# Side-chain swaps in a nanobody against a bacterial pyridoxamine 5'-phosphate oxidase N-terminal domain-containing protein

Target sequence: MDGIPQQAKLKLESQRNIWLATTRPNNRPHLVPVWFAWYHGKIYVCVEPGSVKARNIERLAEVVLALEEGVHPVICEGKAAAVPPPWPEALSVIFKQKYDWEISIDTQYTRLLEITPQKWLVW

Starting nanobody sequence: QLQLVESGGGLVQAGGSMRLSCAASGSISNRYMGWHRQAPGKQRELVAAIFGSNTDYDDSVKGRFTISRDNTKNTVYLQMNSLKVEDTAVYYCARLEPGNYYSADYWGQGTQVTVSS

Backbone model:
Amino acid sequence: MDGIPQQAKLKLESQRNIWLATTRPNNRPHLVPVWFAWYHGKIYVCVEPGSVKARNIERLAEVVLALEEGVHPVICEGKAAAVPPPWPEALSVIFKQKYDWEISIDTQYTRLLEITPQKWLVW
Amino acid sequence: QLQLVESGGGLVQAGGSMRLSCAASGSISNRYMGWHRQAPGKQRELVAAIFGSNTDYDDSVKGRFTISRDNTKNTVYLQMNSLKVEDTAVYYCARLEPGNYYSADYWGQGTQVTVSS
Repeated sequence: MDGIPQQAKLKLESQRNIWLATTRPNNRPHLVPVWFAWYHGKIYVCVEPGSVKARNIERLAEVVLALEEGVHPVICEGKAAAVPPPWPEALSVIFKQKYDWEISIDTQYTRLLEITPQKWLVW
Repeated sequence: QLQLVESGGGLVQAGGSMRLSCAASGSISNRYMGWHRQAPGKQRELVAAIFGSNTDYDDSVKGRFTISRDNTKNTVYLQMNSLKVEDTAVYYCARLEPGNYYSADYWGQGTQVTVSS
């Protein structure tokens, strides 16, 4: 059980963008919005392998994710890992339903990251 | 590989109008599309973006420029009205990263727009 309020889970299911913070090799922050899926208590992001966010995570897997709203924030401190193929079919369904995006056949965004939450900041 | 081809640029008098087109070689539905411009000596900047029916504009062009798309033709347009000399730039069509409309994953070659006084 992820231990967060149902309202926070509903936001993770429905909101389209989440901000992803990663650490560059020079220890400076990198922060970008991404599309994501909430599934079985974890957050999934499909990325381009050569992107800054992907390279940063390959070096240092600790990340922070935040939904857009600051008054009732949903913030996840977590650890990212690549999901080896074949990817769970349920994730393809979620990305298709949420974004009309076929991640399983995408030839550019070929890395699926699984973020395991370590700490939530939700109020 | 997605390719983006801009057309419609050229020379126009200040106060005039011009429409830019961007033809995509593949589907652009459900993606943010954008027009950027780069004036001499300046960094490339976002001018307008579109996703579905949602549009966003740089403050300098609000009320004068309109971005639109025709999904049956895989084409994005930029209607530019009330053109000013300051609008002179190379205009680039872009497909934007999933979830990030300030960062492009594909660019066109660009089309020059020159506004003369």

The target is a bacterial pyridoxamine 5'-phosphate oxidase N-terminal domain-containing protein, and the binder is a 117-residue nanobody (VHH). Residues are numbered sequentially along each chain, not by an antibody scheme. All structures and effects on binding described here are computed, not measured.

The site consists mostly of loops. It offers a nonpolar surface made of target Pro33, Trp35, Trp101 and Tyr109, along with polar residues that include Arg16, Asn17, Lys53, Asp100, Asp106 and Gln108. The starting nanobody meets it with all three binding loops, CDR1, CDR2 and CDR3. Each mutant is made from, and compared with, the current lead, meaning the best design up to that point.

## The base of CDR3 and the CDR2 loop

Arg95Thr shortens a binder arginine at the base of CDR3 that hydrogen-bonds to target Gln108. The result is a large predicted gain, and this mutant becomes the current lead. Thr95 has no stable contact with the target, but binder Arg31 now hydrogen-bonds to target Gln108, while binder Asp105 comes near the like-charged target Glu48. The benefit may therefore come from a rearrangement of neighbouring side chains, with one arginine taking over from another.

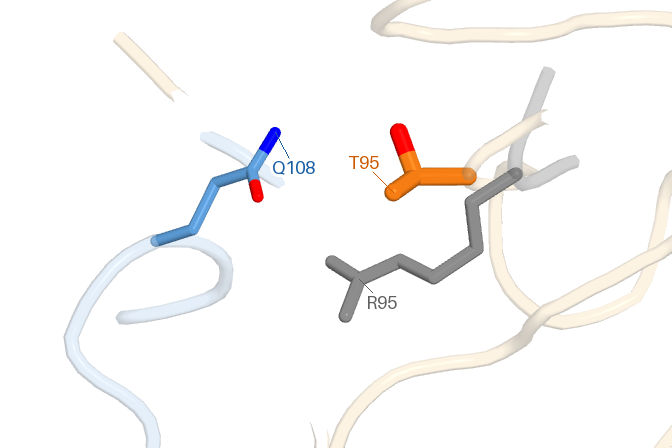
Arg95Thr beside target Gln108, with the old side chain in gray, the new one in orange and the target residue in blue. Dashes in these pictures mark polar contacts in a single prediction; the text counts only contacts that most of the models share.

Gly52Asp adds an acidic side chain in CDR2, where the glycine only grazes target Asp100. The swap is predicted to be strongly damaging and is not kept. Asp52 forms a salt bridge with target Arg16, hydrogen-bonds to target Asn17 and rests against that residue and Trp35, but the nanobody sits in a different pose. These attractive local contacts apparently fail to make up for leaving the earlier arrangement.

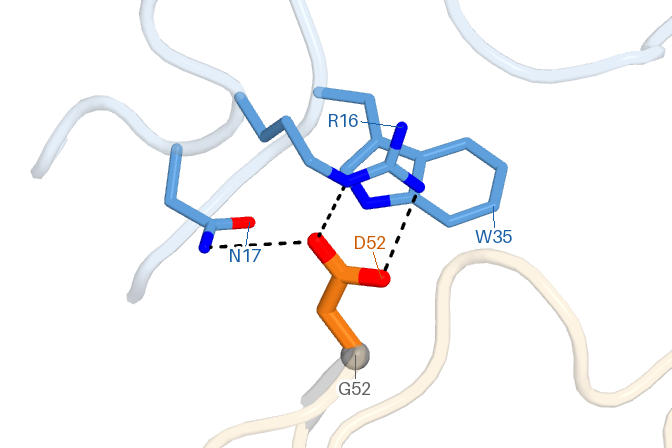
Gly52Asp with target Arg16, Asn17 and Trp35, the old binder superposed on the new pose.

## The centre of CDR3 and the flank of CDR2

Binder Pro98 lies against three target aromatics, Trp35, Trp101 and Tyr109, and Pro98Trp puts another aromatic in its place. A large predicted loss follows, and the proline stays. The mutant cannot be placed reliably on the target, plausibly because an indole is too bulky for a space that fits the compact proline ring.

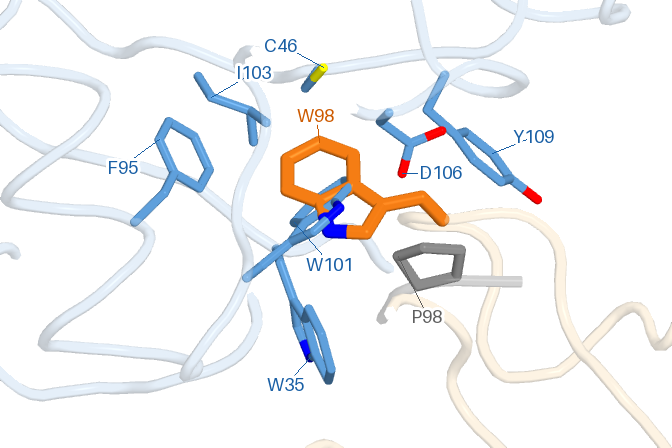
Pro98Trp overlaid on the earlier pose, among target residues including Trp35, Trp101 and Tyr109.

Pro98Val presents the same three target rings with a nonpolar side chain close to proline in size. This too is predicted to be very damaging, with no dependable pose, and it is dropped. Bulk alone thus seems an incomplete explanation. Proline also restricts the backbone, and that restraint may hold CDR3 in the shape that fits the aromatic surface.

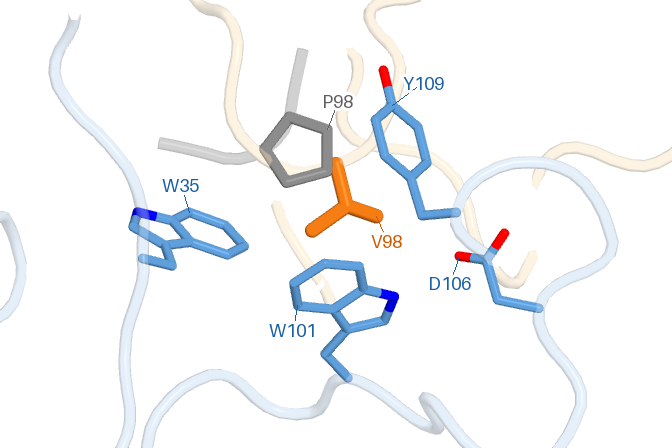
Pro98Val overlaid on the earlier pose, with target Trp35, Trp101, Asp106 and Tyr109.

Asp56Glu lengthens an acidic CDR2 residue that has no lasting contact with the target. It is predicted to be tolerated, with essentially no change, and the current lead keeps Asp56. The glutamate also finds no partner, as might be expected of a conservative swap away from the interface.

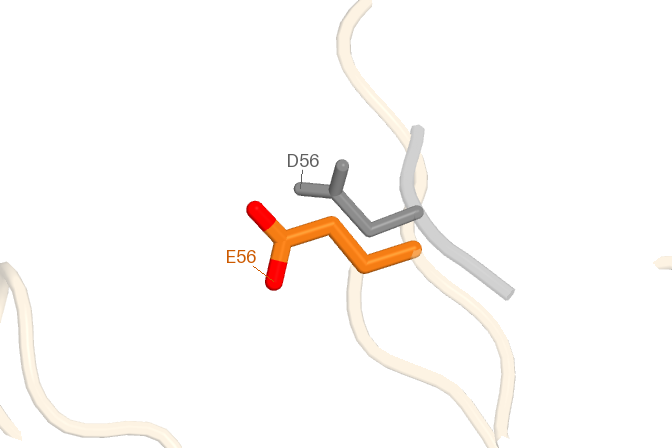
Asp56Glu on the binder, with no target residue near enough to be drawn.

In CDR3, Gly99Gln replaces a glycine whose backbone hydrogen-bonds to target Asn17. The predicted loss is large, so the glycine is retained. No well-defined complex emerges. There may be too little room for a side chain here, or the loop may need backbone angles that glycine adopts most easily.

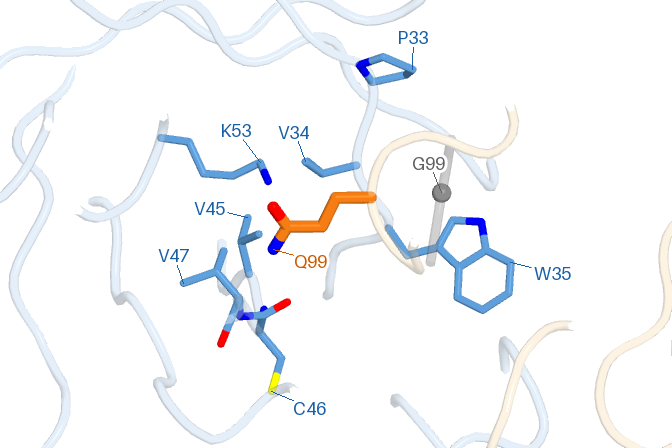
Gly99Gln overlaid on the earlier pose, near target residues including Pro33, Val34, Trp35 and Lys53.

Asn100Phe exchanges the binder asparagine that rests on target Pro33 for an aromatic ring. The swap is predicted to be severely damaging and is set aside. Aromatic rings often stack well on proline, yet this mutant has no convincing placement, which suggests that the position depends on the small size or polar amide of asparagine.

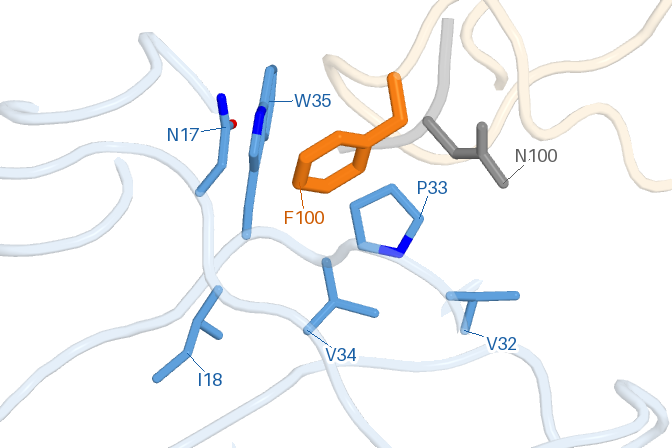
Asn100Phe with target residues including Asn17, Val32, Pro33 and Trp35.

## CDR2 and CDR3 around the target tryptophans

One mutant combines Phe51Ile with Tyr101Pro. In the current lead, binder Phe51 lies against target Trp35, Asp100 and Trp101, whereas binder Tyr101 has no persistent contact. The pair is predicted to be advantageous, and both swaps are carried forward. Ile51 still touches the two target tryptophans but no longer the aspartate, and Pro101 remains without a steady partner. The branched side chain may suit the indole surfaces, or the proline may stiffen CDR3, but neither swap is tested alone, so neither can be given the credit.

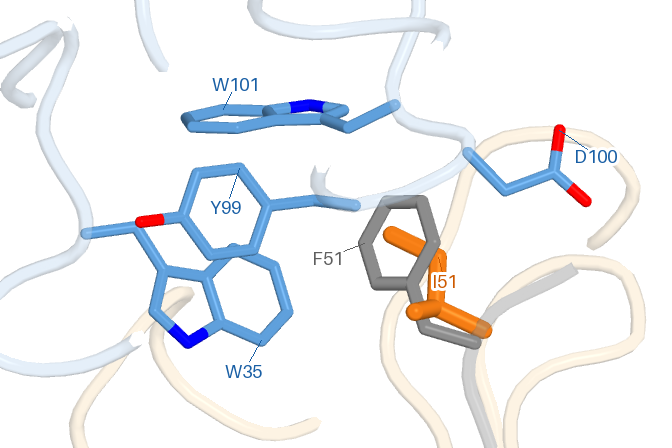
Phe51Ile with target Trp35, Tyr99, Asp100 and Trp101.

Ile51Val trims the binder side chain that meets target Trp35 and Trp101, while Asn100Met in the same mutant lengthens the one on target Pro33. Together they give a large predicted loss, and neither is adopted. The position of the nanobody becomes uncertain. Thinner packing against the tryptophans, removal of the asparagine, or both could be responsible.

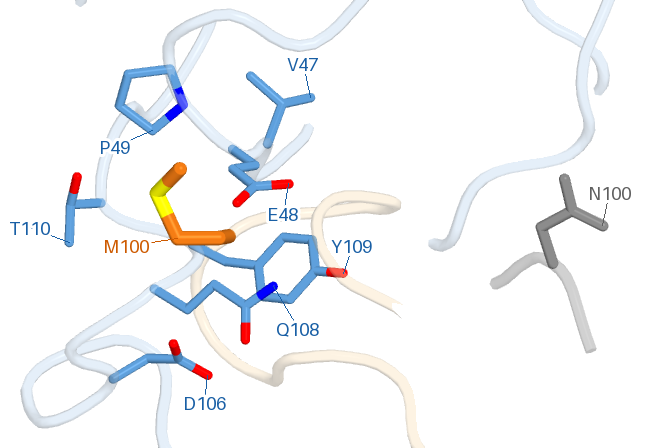
Asn100Met overlaid on the earlier pose, with target residues including Glu48, Asp106, Gln108 and Tyr109.

## Contacts with target Asp106 and Gln108

Thr95Arg restores the original binder arginine in place of a threonine that has no stable target contact. This brings a predicted gain, and the mutant becomes the current lead. Arg95 again hydrogen-bonds to target Gln108. Elsewhere, binder Arg31 gains a salt bridge to target Asp106, and binder Ser53 and Asn54 gain hydrogen bonds to target Asp100 and Arg16, respectively. Binder Asp105 is no longer close to the like-charged target Glu48, although it and binder Glu97 give up contacts with target Tyr109.

Both directions of the swap at position 95 thus give predicted gains, in backgrounds that differ at binder positions 51 and 101. The preferred residue probably depends on how the surrounding loops settle, since the hydrogen bond from Arg95 cannot explain both results.

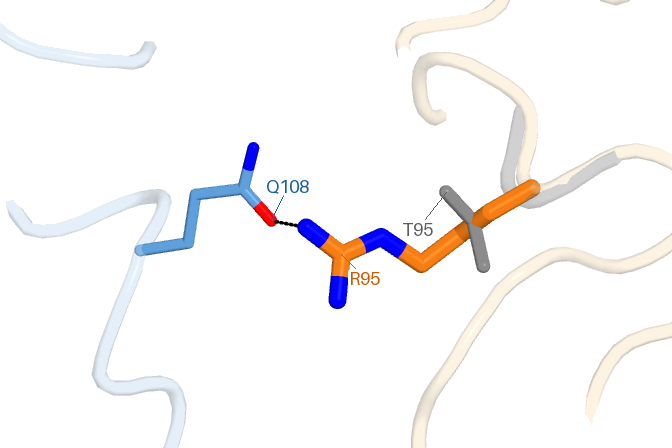
Thr95Arg beside target Gln108.

Arg31Tyr and Asp105Ala together remove two binder charges. Both original residues hydrogen-bond to target Gln108, and the arginine also pairs with target Asp106. The combination is predicted to be highly damaging and is discarded. Tyr31 makes no steady contact, and Ala105 only brushes target Gln108 and Tyr109. Binder Arg95 takes up a salt bridge with target Asp106, but binder Glu97 approaches the like-charged target Glu48, and binder Asn54 loses its hold on target Arg16 and Tyr99. The cost likely reflects a disturbed polar network, though it cannot be divided between the swaps.

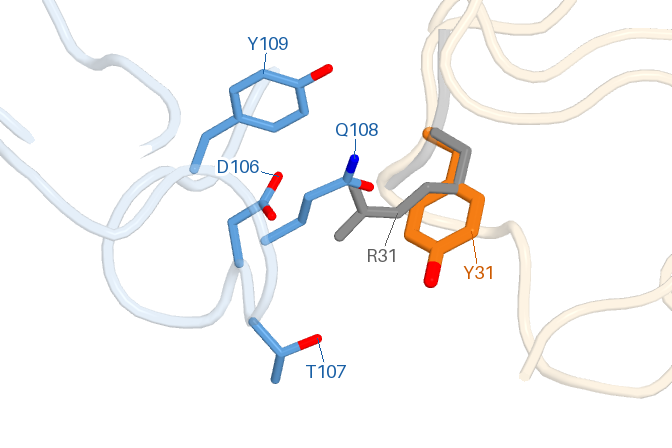
Arg31Tyr with target Asp106, Thr107, Gln108 and Tyr109.

Arg31Trp changes only the CDR1 arginine that links to target Asp106 and Gln108. The outcome is a large predicted loss, and Arg31 remains. No reliable pose is found. An indole cannot form the salt bridge, so the result is consistent with a need for a long, positively charged hydrogen-bond donor beside this target loop.

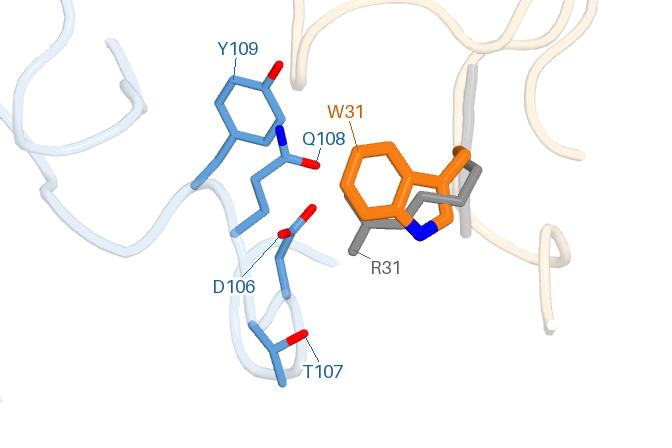
Arg31Trp overlaid on the earlier pose, with target Asp106, Thr107, Gln108 and Tyr109.

## CDR3 and CDR1, from target Pro33 to Tyr109

Pro98Asn and Gly99Ala alter adjacent CDR3 residues. In the current lead, the proline sits against target Trp35, Trp101 and Tyr109, and the glycine lightly touches target Asn17, Pro33, Val34 and Trp35. This mutant is predicted to be strongly damaging and is not carried forward. It lacks a trustworthy pose, as do the earlier single mutants at these positions. The two effects are not separable here, but the pattern suggests that the Pro-Gly pair sets a particular loop shape.

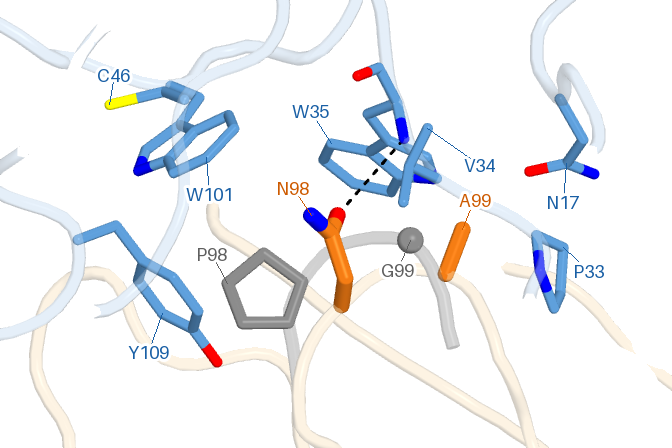
Pro98Asn and Gly99Ala with target residues including Asn17, Pro33, Trp35, Trp101 and Tyr109.

Asn100Glu places a longer, negatively charged side chain where the binder asparagine meets target Pro33. The predicted loss is again large, leaving the current lead unchanged. With no secure placement to inspect, the cause is uncertain, but polarity alone does not appear to substitute for asparagine.

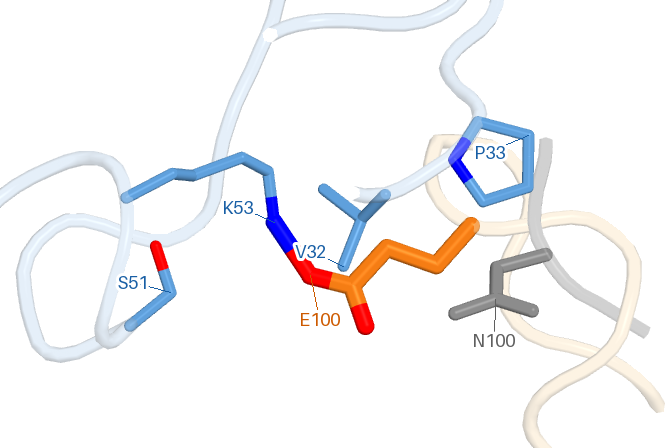
Asn100Glu with target Val32, Pro33, Ser51 and Lys53.

Asn100Ile offers target Pro33 a branched, nonpolar neighbour in place of the same asparagine. It is predicted to be very damaging and is not retained. Ile100 does keep the contact with target Pro33. Binder Tyr32 also gains a hydrogen bond to target Arg16, and binder Pro101 comes to rest on target Asn17. However, binder Ile51 parts from target Trp101, and binder Ser53 loses its hydrogen bonding to target Asp100. A swap in CDR3 may therefore exact its cost by shifting how CDR2 is seated.

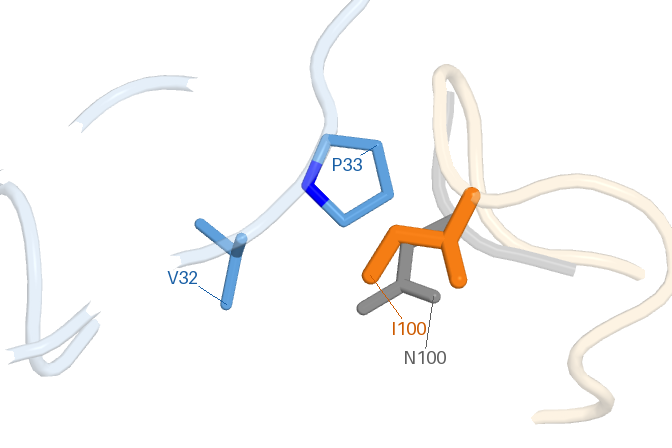
Asn100Ile with target Val32 and Pro33.

Arg31Asn and Asp105Gln substitute neutral amides for the binder arginine that engages target Asp106 and Gln108 and the binder aspartate that also bonds to Gln108. A large predicted loss results, and both swaps are left behind. Asn31 has no lasting contact, while Gln105 hydrogen-bonds to target Glu48 and Tyr109 and leans on the latter. Binder Asn30 gains a hydrogen bond to target Asp106 and binder Arg95 packs against target Gln108, but binder Asn54 loses its bond to target Arg16 and its packing on target Tyr99. Removal of Arg31 is a plausible cause, given Arg31Trp, although a contribution from position 105 cannot be excluded.

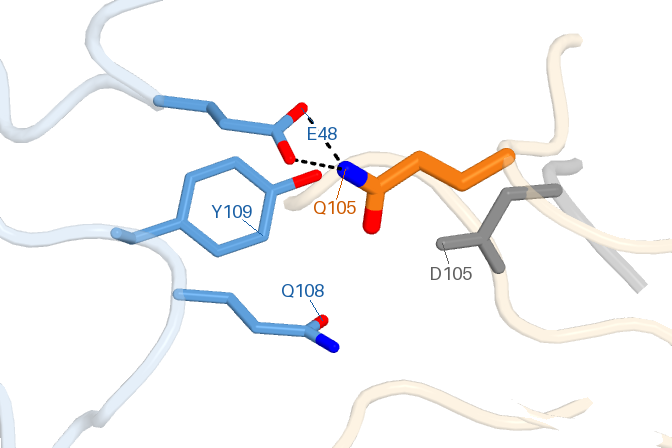
Asp105Gln with target Glu48, Gln108 and Tyr109.

Asn100Phe is made again, now in a binder carrying Ile51, Arg95 and Pro101, where the asparagine still contacts target Pro33. As before, it is predicted to be severely damaging, and the current lead stands. The pose is once more unresolved, suggesting that the intervening swaps have not made this position any more accommodating to a ring.

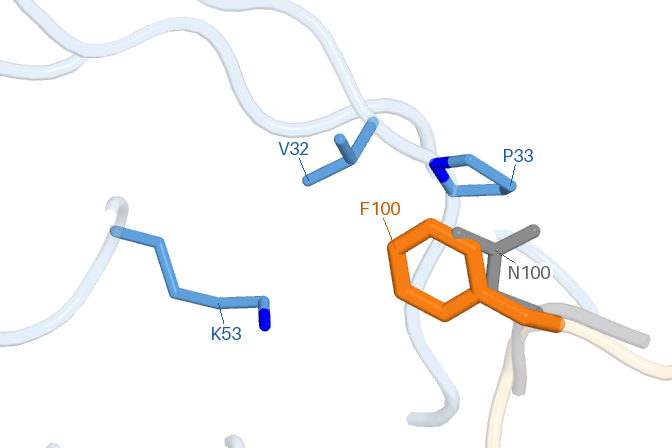
Asn100Phe with target Val32, Pro33 and Lys53.

## The interface as a whole

The best design overall is the lead produced by Thr95Arg: QLQLVESGGGLVQAGGSMRLSCAASGSISNRYMGWHRQAPGKQRELVAAIIGSNTDYDDSVKGRFTISRDNTKNTVYLQMNSLKVEDTAVYYCARLEPGNPYSADYWGQGTQVTVSS

It shows a large predicted gain over the starting nanobody, and its interface is modelled with confidence. Because position 95 returns to arginine, it differs from the start only by Phe51Ile and Tyr101Pro.

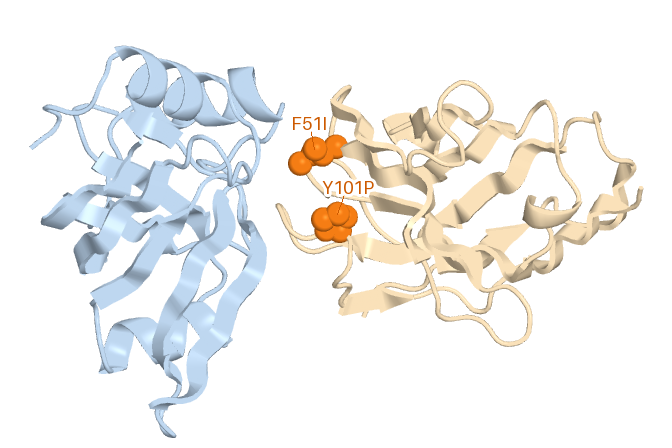
The whole final complex, with the target in pale blue, the binder in pale orange and the changed side chains, Ile51 and Pro101, as orange spheres.

The predictions favor a binder that covers the target's aromatic surface with closely fitting side chains. Binder Pro98 lies against target Trp35, Trp101 and Tyr109, binder Ile51 meets both tryptophans, and the ring of binder Tyr32 adds packing on Trp35. Ile51 is supported only in combination with binder Pro101. In the centre of CDR3, the preferred sequence is Pro98, Gly99 and Asn100: a rigid ring, a residue with no side chain, and a small amide against target Pro33.

Around this core, the predictions favor complementary charges and hydrogen bonds. Binder Arg31 supplies a positive charge for target Asp106 and joins binder Arg95 and Asp105 in bonding to target Gln108, although the preference at position 95 depends on context. Binder Glu97 supplies a negative charge for target Lys53. Small polar residues complete the modelled rim, with binder Asn30 at target Glu102, binder Ser53 at target Asp100, and binder Asn54 at target Arg16 and Tyr99. These three, like binder Tyr32 and Glu97, are never swapped, so their roles rest on the modelled structure alone.

The predictions argue against replacing binder Pro98, adding side chains at binder Gly52 or Gly99, putting larger or nonpolar residues at binder Asn100, and trading binder Arg31 for an uncharged residue. They favor keeping all three loops seated together over gaining a new local contact at the expense of that fit.